# Fitting a nanobody to a LytTR family regulator

How does a binder make close contact with a surface where charged, polar and nonpolar side chains lie side by side? Covering nonpolar atoms is generally favorable, but burying a polar group is costly unless a new partner replaces the water it loses. A site made largely of loops on a LytTR family transcriptional regulator from Dyadobacter poses this problem. All structures and outcomes here are computed predictions, and none has been tested at the bench.

Target sequence: MNTFTPFNPLSGQLSPKPVHISVHFMGRTITIAAEHITFLEGDGNYTYVYTCAGRKYLICKTLKWLACKLDTNFVRVHKSFLVNAHYVIGCAEDGRALKMRCGNEAAVSRRKTKEIISIFGERVERISA

Starting nanobody (VHH) sequence: EVQLLESGGGEVQPGGSLRLSCAASGFKLSFYRTSWYRQAPGKQREWVSHIEILGSINYAESVKGRFTISRDNAKNTLYLQMSSLRAEDTAVYYCARKEPEPLGLRNVWGQGTLVTVKP

Structure prediction before any mutation:
Amino acid sequence: MNTFTPFNPLSGQLSPKPVHISVHFMGRTITIAAEHITFLEGDGNYTYVYTCAGRKYLICKTLKWLACKLDTNFVRVHKSFLVNAHYVIGCAEDGRALKMRCGNEAAVSRRKTKEIISIFGERVERISA
Amino acid sequence: EVQLLESGGGEVQPGGSLRLSCAASGFKLSFYRTSWYRQAPGKQREWVSHIEILGSINYAESVKGRFTISRDNAKNTLYLQMSSLRAEDTAVYYCARKEPEPLGLRNVWGQGTLVTVKP
């Protein structure tokens, strides 16, 4: 039973139980896999979804609703920010900001700074405040 | 250099147990989502289990209650304890690290270790 089967890299790219969210964009519904989301920014009843490809989408769902739908890789760092831990590349020494791979920064609320330093402080590059 | 090396595979009877190990070098396992996958002869590679960056654990439905993933950060080693093994569990088992890249996440793979459940 020693058969050589070609490796299919696409079968392992997404989470086996992938979480997706739907966004409406230019008259079409687009589905975004959670592992492609770098972070989310809440604005009242709306949320901006930032992707690793550099796109930004607006959806009519609260950040709270999305936090319940997304997987455990997402960390609520501020009332307005939910970040995907996979894409955090830098953490300020005081824990008040995270640098995301897309180039953006996410603010960290004062109450969260100790937690965020505990999660990211040794994992990622320290950034200047 | 990033390396993942699986070991612990072998032949076992139905209902038996095996413990797989994945020794990691060149990175810390705790900084990444790390996973077990398997590939049966003639089939596509399928996900088995993973530990997320933040520590939560998930299993494929087909292995829940029979397999347990764990890691030892001091030894930088990922484990898969398999019990109540069945013929359909026969496969090459791979560990993987999920790595970000410009267009999403991709797996970095080990070499694999063969598990054979003989009837």

Numbering runs sequentially along each chain and follows no antibody scheme. Each candidate is made from and compared with the reference, the best design so far, which at first is the starting nanobody.

## CDR1 and the edge of CDR2

What does F31D do in CDR1? The candidate underperforms in silico. The binder's F31 rests against target E122 and R123, with a backbone hydrogen bond to R123, whereas the aspartate version cannot be placed with confidence. An acid might seem to suit the arginine, but it also faces a glutamate and gives up the ring's broad surface.

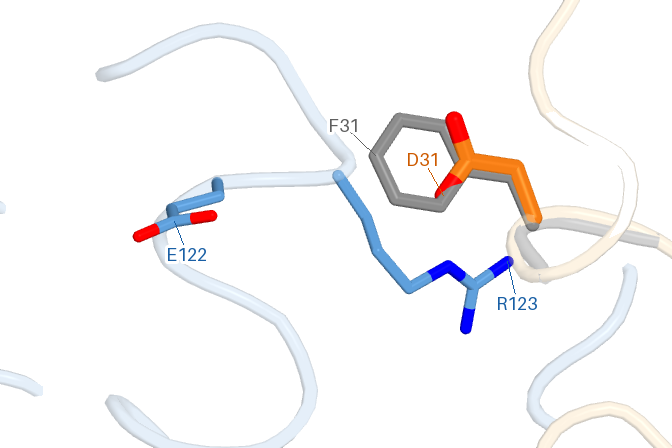
F31D laid onto the reference pose, with the old side chain gray, the new one orange and target E122 and R123 blue. Throughout, dashed lines are the polar contacts of just the one model drawn; only those that persist from model to model count as bonds in the text.

How does R33L, also in CDR1, fare? It outperforms the start in silico and becomes the reference. A salt bridge to target E35 gives way to leucine packing against target H86. The pose shifts too: binder E52 moves its hydrogen bond from target N73 to T72, and binder L103 gains a backbone hydrogen bond to target H36. The benefit may come from this wider rearrangement as much as from leucine itself.

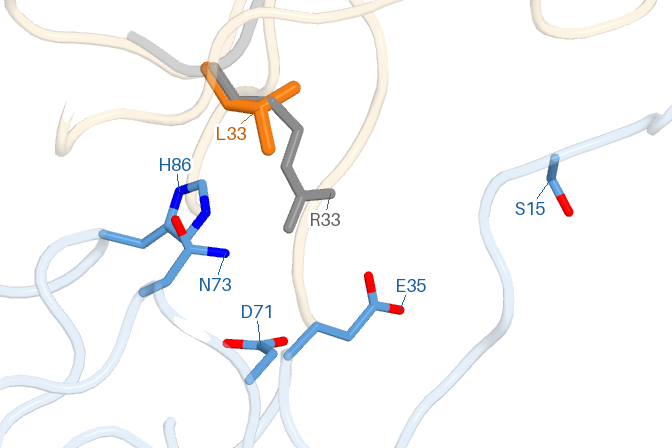
R33L among target S15, E35, D71, N73 and H86.

Does N58K in CDR2 make a difference? In silico it roughly matches the reference, and it is not kept. Neither asparagine nor lysine holds a lasting contact with the target, so the added charge probably has little to act on.

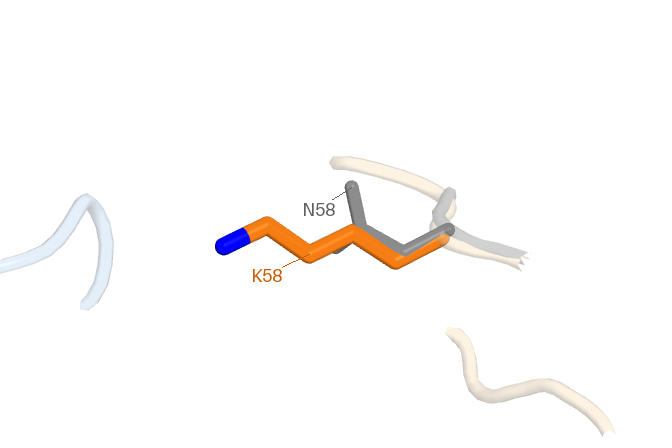
N58K, with no target residue near enough to be drawn.

## The loops facing target R123, H86 and Y87

What comes of pairing S30F in CDR1 with L103I in CDR3? The pair underperforms badly in silico. Binder S30 only grazes target R123, while binder L103 makes the backbone hydrogen bond to target H36. After the edits, no reliable pose emerges. The ring may crowd the interface, or isoleucine's branch near the backbone may reshape CDR3.

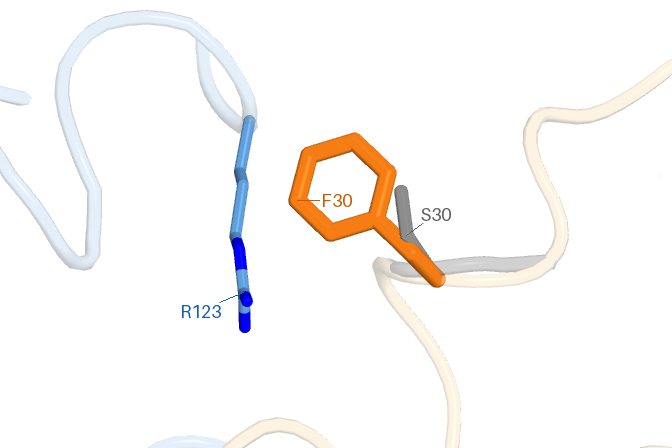
S30F overlaid on the reference pose beside target R123.

And F31D together with L103D? This candidate also underperforms by a wide margin in silico. Acids replace the ring lying against target E122 and R123 and the leucine whose backbone bonds to target H36, leaving the placement uncertain. Extra negative charge may sit poorly near the site's glutamates, though L103D is never tested alone.

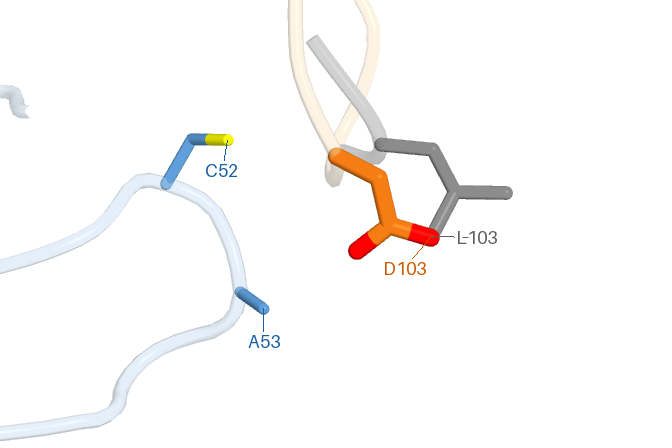
L103D superimposed on the reference pose near target C52 and A53.

How do I53D in CDR2 and P100W in CDR3 perform? Together they heavily underperform in silico. Binder I53 packs against target A85 and H86 and has a backbone hydrogen bond to R123, while binder P100 lies against target Y87 and R101. The candidate has no trustworthy pose. Burying a charge or replacing compact proline with a large ring could each be responsible.

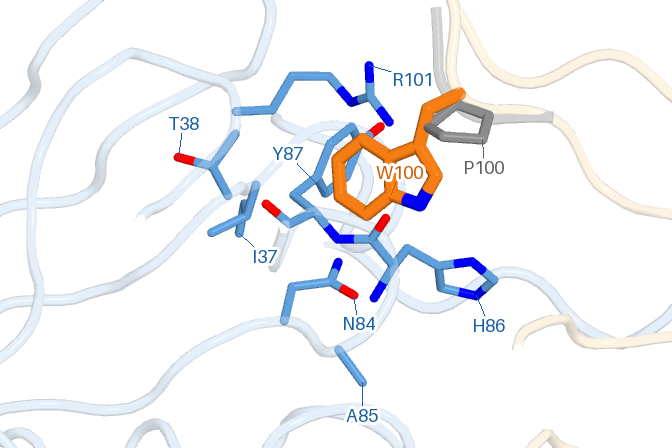
P100W laid onto the reference pose, with nearby target residues including H86, Y87 and R101.

What if F31L, L33I and L105I exchange one nonpolar side chain for another? In silico, the result underperforms severely. In the reference, binder F31 meets target E122 and R123, binder L33 meets target H86, and CDR3's L105 meets target E35, H86 and Y87. None of the replacements can be confidently located, which suggests that shape matters as well as greasiness.

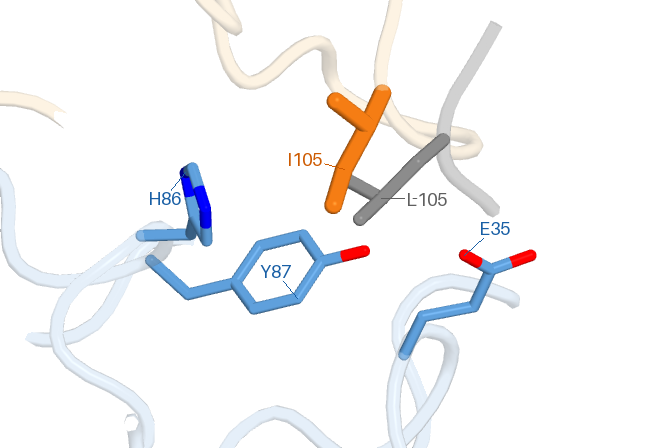
L105I with target E35, H86 and Y87.

What about F31L alone? It underperforms in silico, though less than the triple edit. The pose shifts, and leucine lies against target R123 and V124 instead of E122 and R123. Since aspartate also falls short here, a flat ring may best cover the carbon stems of those charged target side chains.

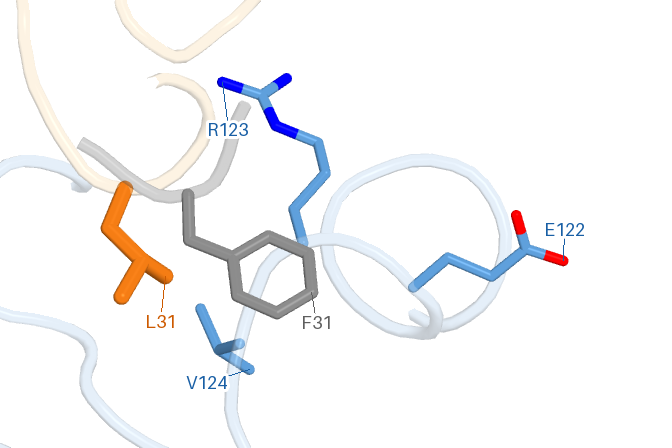
F31L beside target E122, R123 and V124.

What happens in CDR3 with P100M and G104Y? The candidate greatly underperforms in silico. Binder P100 sits against target Y87 and R101, and binder G104 skims target E35, H36, C52 and Y87. The edited nanobody finds no convincing position. Proline restrains a backbone and glycine permits unusual turns, so replacing both may alter the loop's shape.

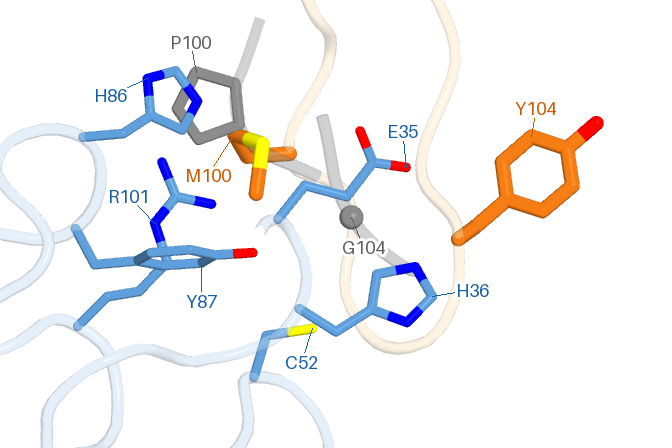
P100M and G104Y with target E35, H36, C52, H86, Y87 and R101.

How does the combination of I53V, P100L and L105F compare? It underperforms sharply in silico. The original residues together cover the target stretch A85, H86 and Y87, and their replacements yield no dependable pose. Shortening one side chain while enlarging the others may spoil a close fit, but no single edit can be blamed.

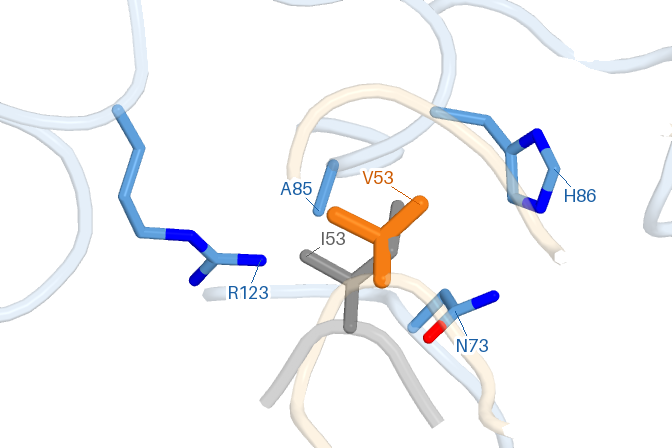
I53V near target N73, A85, H86 and R123.

## CDR2, CDR3 and the surface around target N73 and H86

What is the effect of L54S in CDR2? This one edit makes the nanobody underperform drastically in silico. Leucine nestles against target N73 and A85, and with serine the complex is no longer confidently predicted. A small hydroxyl-bearing side chain probably cannot supply the same nonpolar cover.

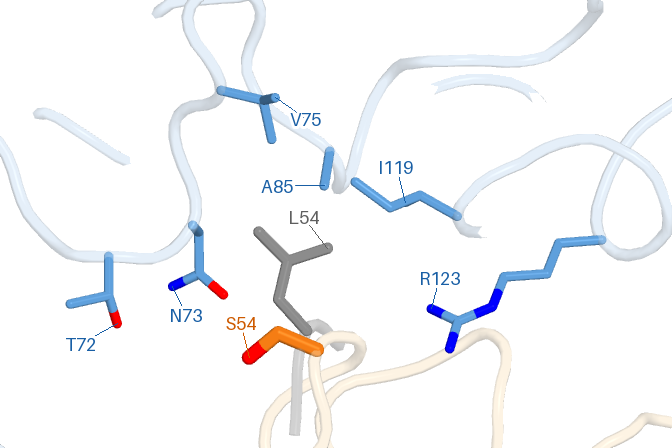
L54S overlaid on the reference pose among target T72, N73, V75, A85, I119 and R123.

Where do L33S, H50M and L105S leave the design? It strongly underperforms in silico. Both binder leucines contact target H86, with L105 also reaching target E35 and Y87, while CDR2's H50 leans on target P16. No firm pose survives the edits. Lost packing around target H86 is a plausible cause, although the methionine may contribute.

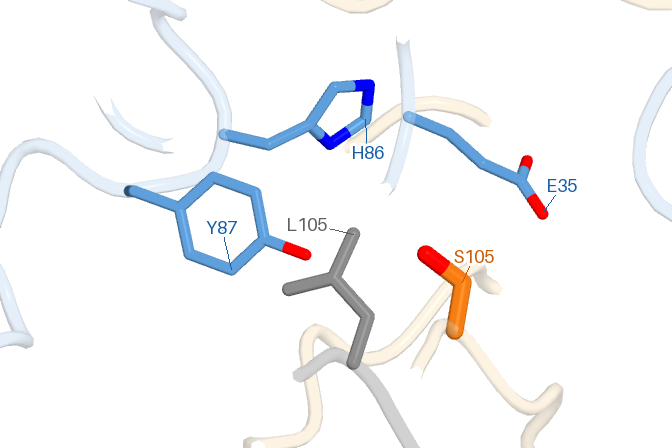
L105S facing target E35, H86 and Y87.

What do E101G and L103R do in CDR3? They outperform the reference in silico and are carried forward with R33L. Binder E101 only brushes target C52 and Y87, and glycine makes no stable contact. Binder R103 keeps the backbone hydrogen bond to target H36. The pose shifts, and binder L54 loses its packing against target N73. These contacts do not explain the gain, which might reflect the loop's altered charge or flexibility.

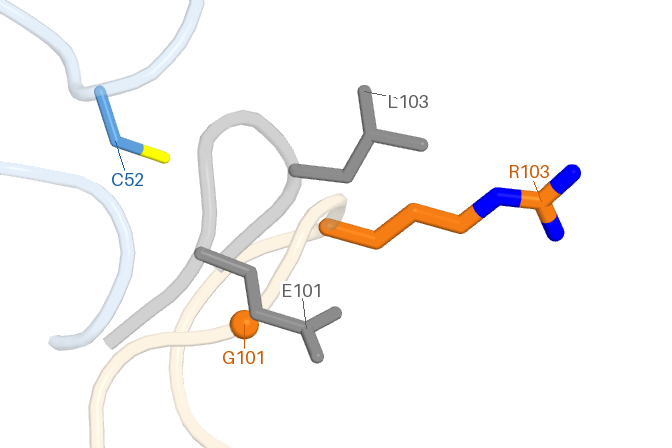
L103R and E101G near target C52.

How does this reference respond to L54W, P100L and R103T? The candidate underperforms it by a long way in silico. Beforehand, binder L54 lightly touches target T72, V75, I119 and R123, binder P100 meets target Y87 and R101, and binder R103 has its backbone bond to target H36. Afterward, the placement is unreliable. Tryptophan may be too bulky, but proline is also lost, as in several other poor candidates.

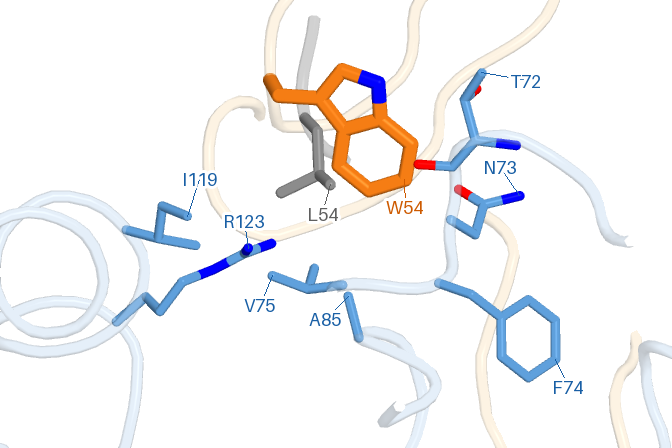
L54W superimposed on the reference pose, with target residues including T72, N73, V75, I119 and R123.

What follows from K98N in CDR3? In silico it underperforms severely. Lysine lies against target H86, while the asparagine version has no credible pose. Asparagine lacks lysine's long carbon stem, and its polar amide may fit poorly in these surroundings.

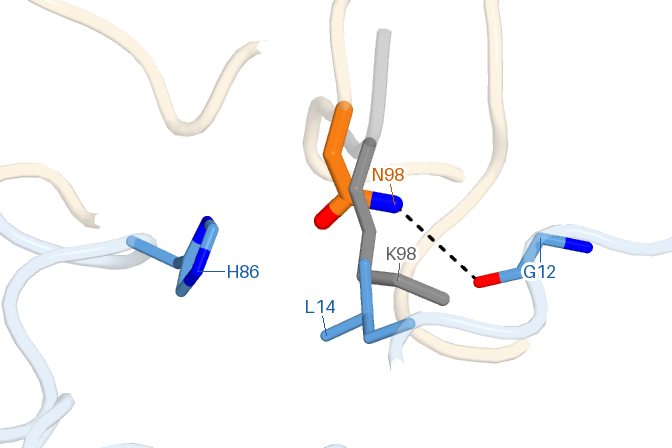
K98N with target G12, L14 and H86.

And E52L in CDR2? It too heavily underperforms in silico. The glutamate forms a hydrogen bond to target T72, which a leucine side chain cannot do, and the pose becomes uncertain. This part of the target appears to call for a polar partner.

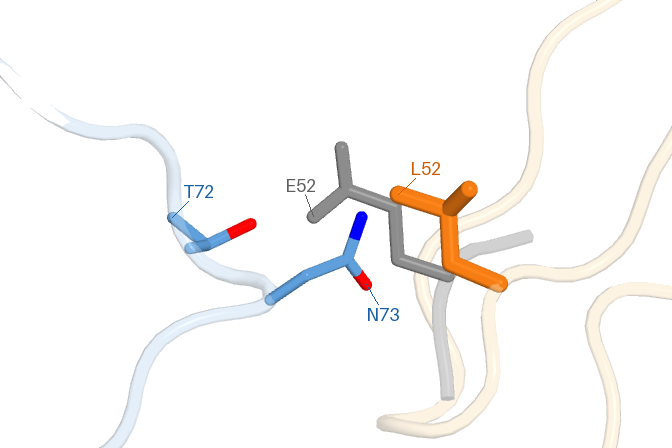
E52L beside target T72 and N73.

What happens when L33R, N58K and K98T come together? The candidate outperforms in silico and becomes the reference. Binder R33 trades leucine's packing against target H86 for the salt bridge to target E35. Binder T98 only grazes target H86, where lysine packed, and position 58 goes from no steady contact to brushing target P16. As the pose shifts, binder E52 moves its hydrogen bond from target T72 to H86, binder L54 settles against target N73 and A85 again, and binder R103 loses its backbone bond to target H36.

Leucine outperforms arginine at position 33 in the starting design, so context seems to matter. Arginine may be easier to accommodate without a second positive charge at binder position 98, but these edits are not separated.

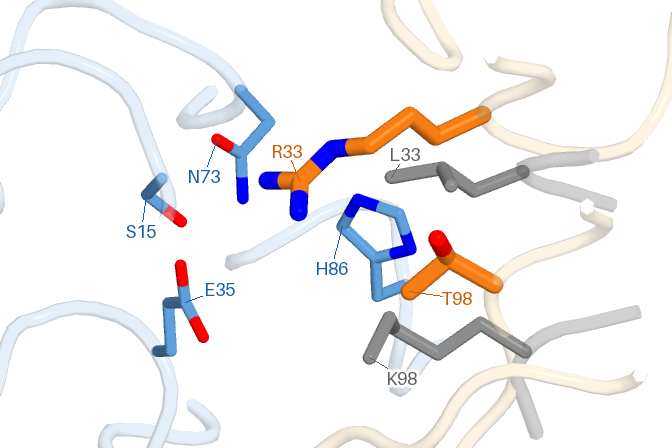
L33R and K98T among target S15, E35, N73 and H86.

## The interface as a whole

This last candidate is the best overall. It differs from the start by N58K, K98T, E101G and L103R and far outperforms it in silico, although its interface is predicted with only moderate confidence.

Final sequence: EVQLLESGGGEVQPGGSLRLSCAASGFKLSFYRTSWYRQAPGKQREWVSHIEILGSIKYAESVKGRFTISRDNAKNTLYLQMSSLRAEDTAVYYCARTEPGPRGLRNVWGQGTLVTVKP

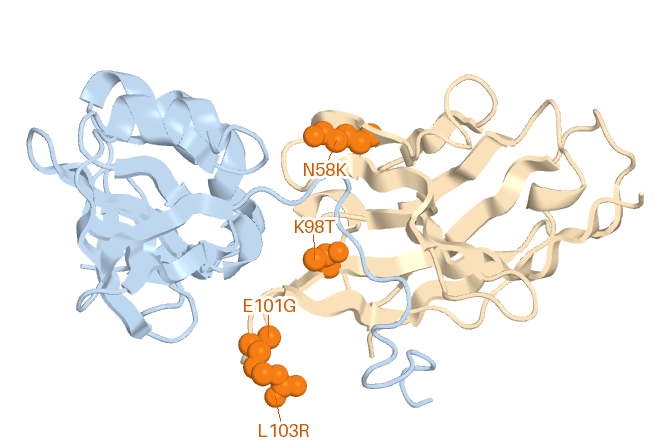
The whole final complex, with the target pale blue, the binder pale orange and the side chains that differ from the start as orange spheres.

What does this target want from a binder? The predictions favor closely fitted nonpolar side chains: an aromatic F31 against target E122 and R123, aliphatic I53 and L54 around target N73 and A85, a compact P100 against target Y87 and R101, and L105 across target E35, H86 and Y87. Single edits support binder F31 and L54, whereas the case for I53, P100 and L105 rests on contacts and combined edits. Binder W47 and H50 add packing against target P16.

The favored polar residues have partners: binder E52 makes a hydrogen bond in every reference, and binder R33 pairs with target E35 in the design that also carries T98 and K58. Alongside binder K98, leucine does better at position 33, so these positions are best judged together. Binder G101 and R103 are favored as a pair, for reasons the contacts leave open.

The predictions argue against aspartate or leucine at binder position 31, serine at 54, leucine at 52 and asparagine at 98, and against reshaping several packing residues at once, even when each replacement looks chemically similar.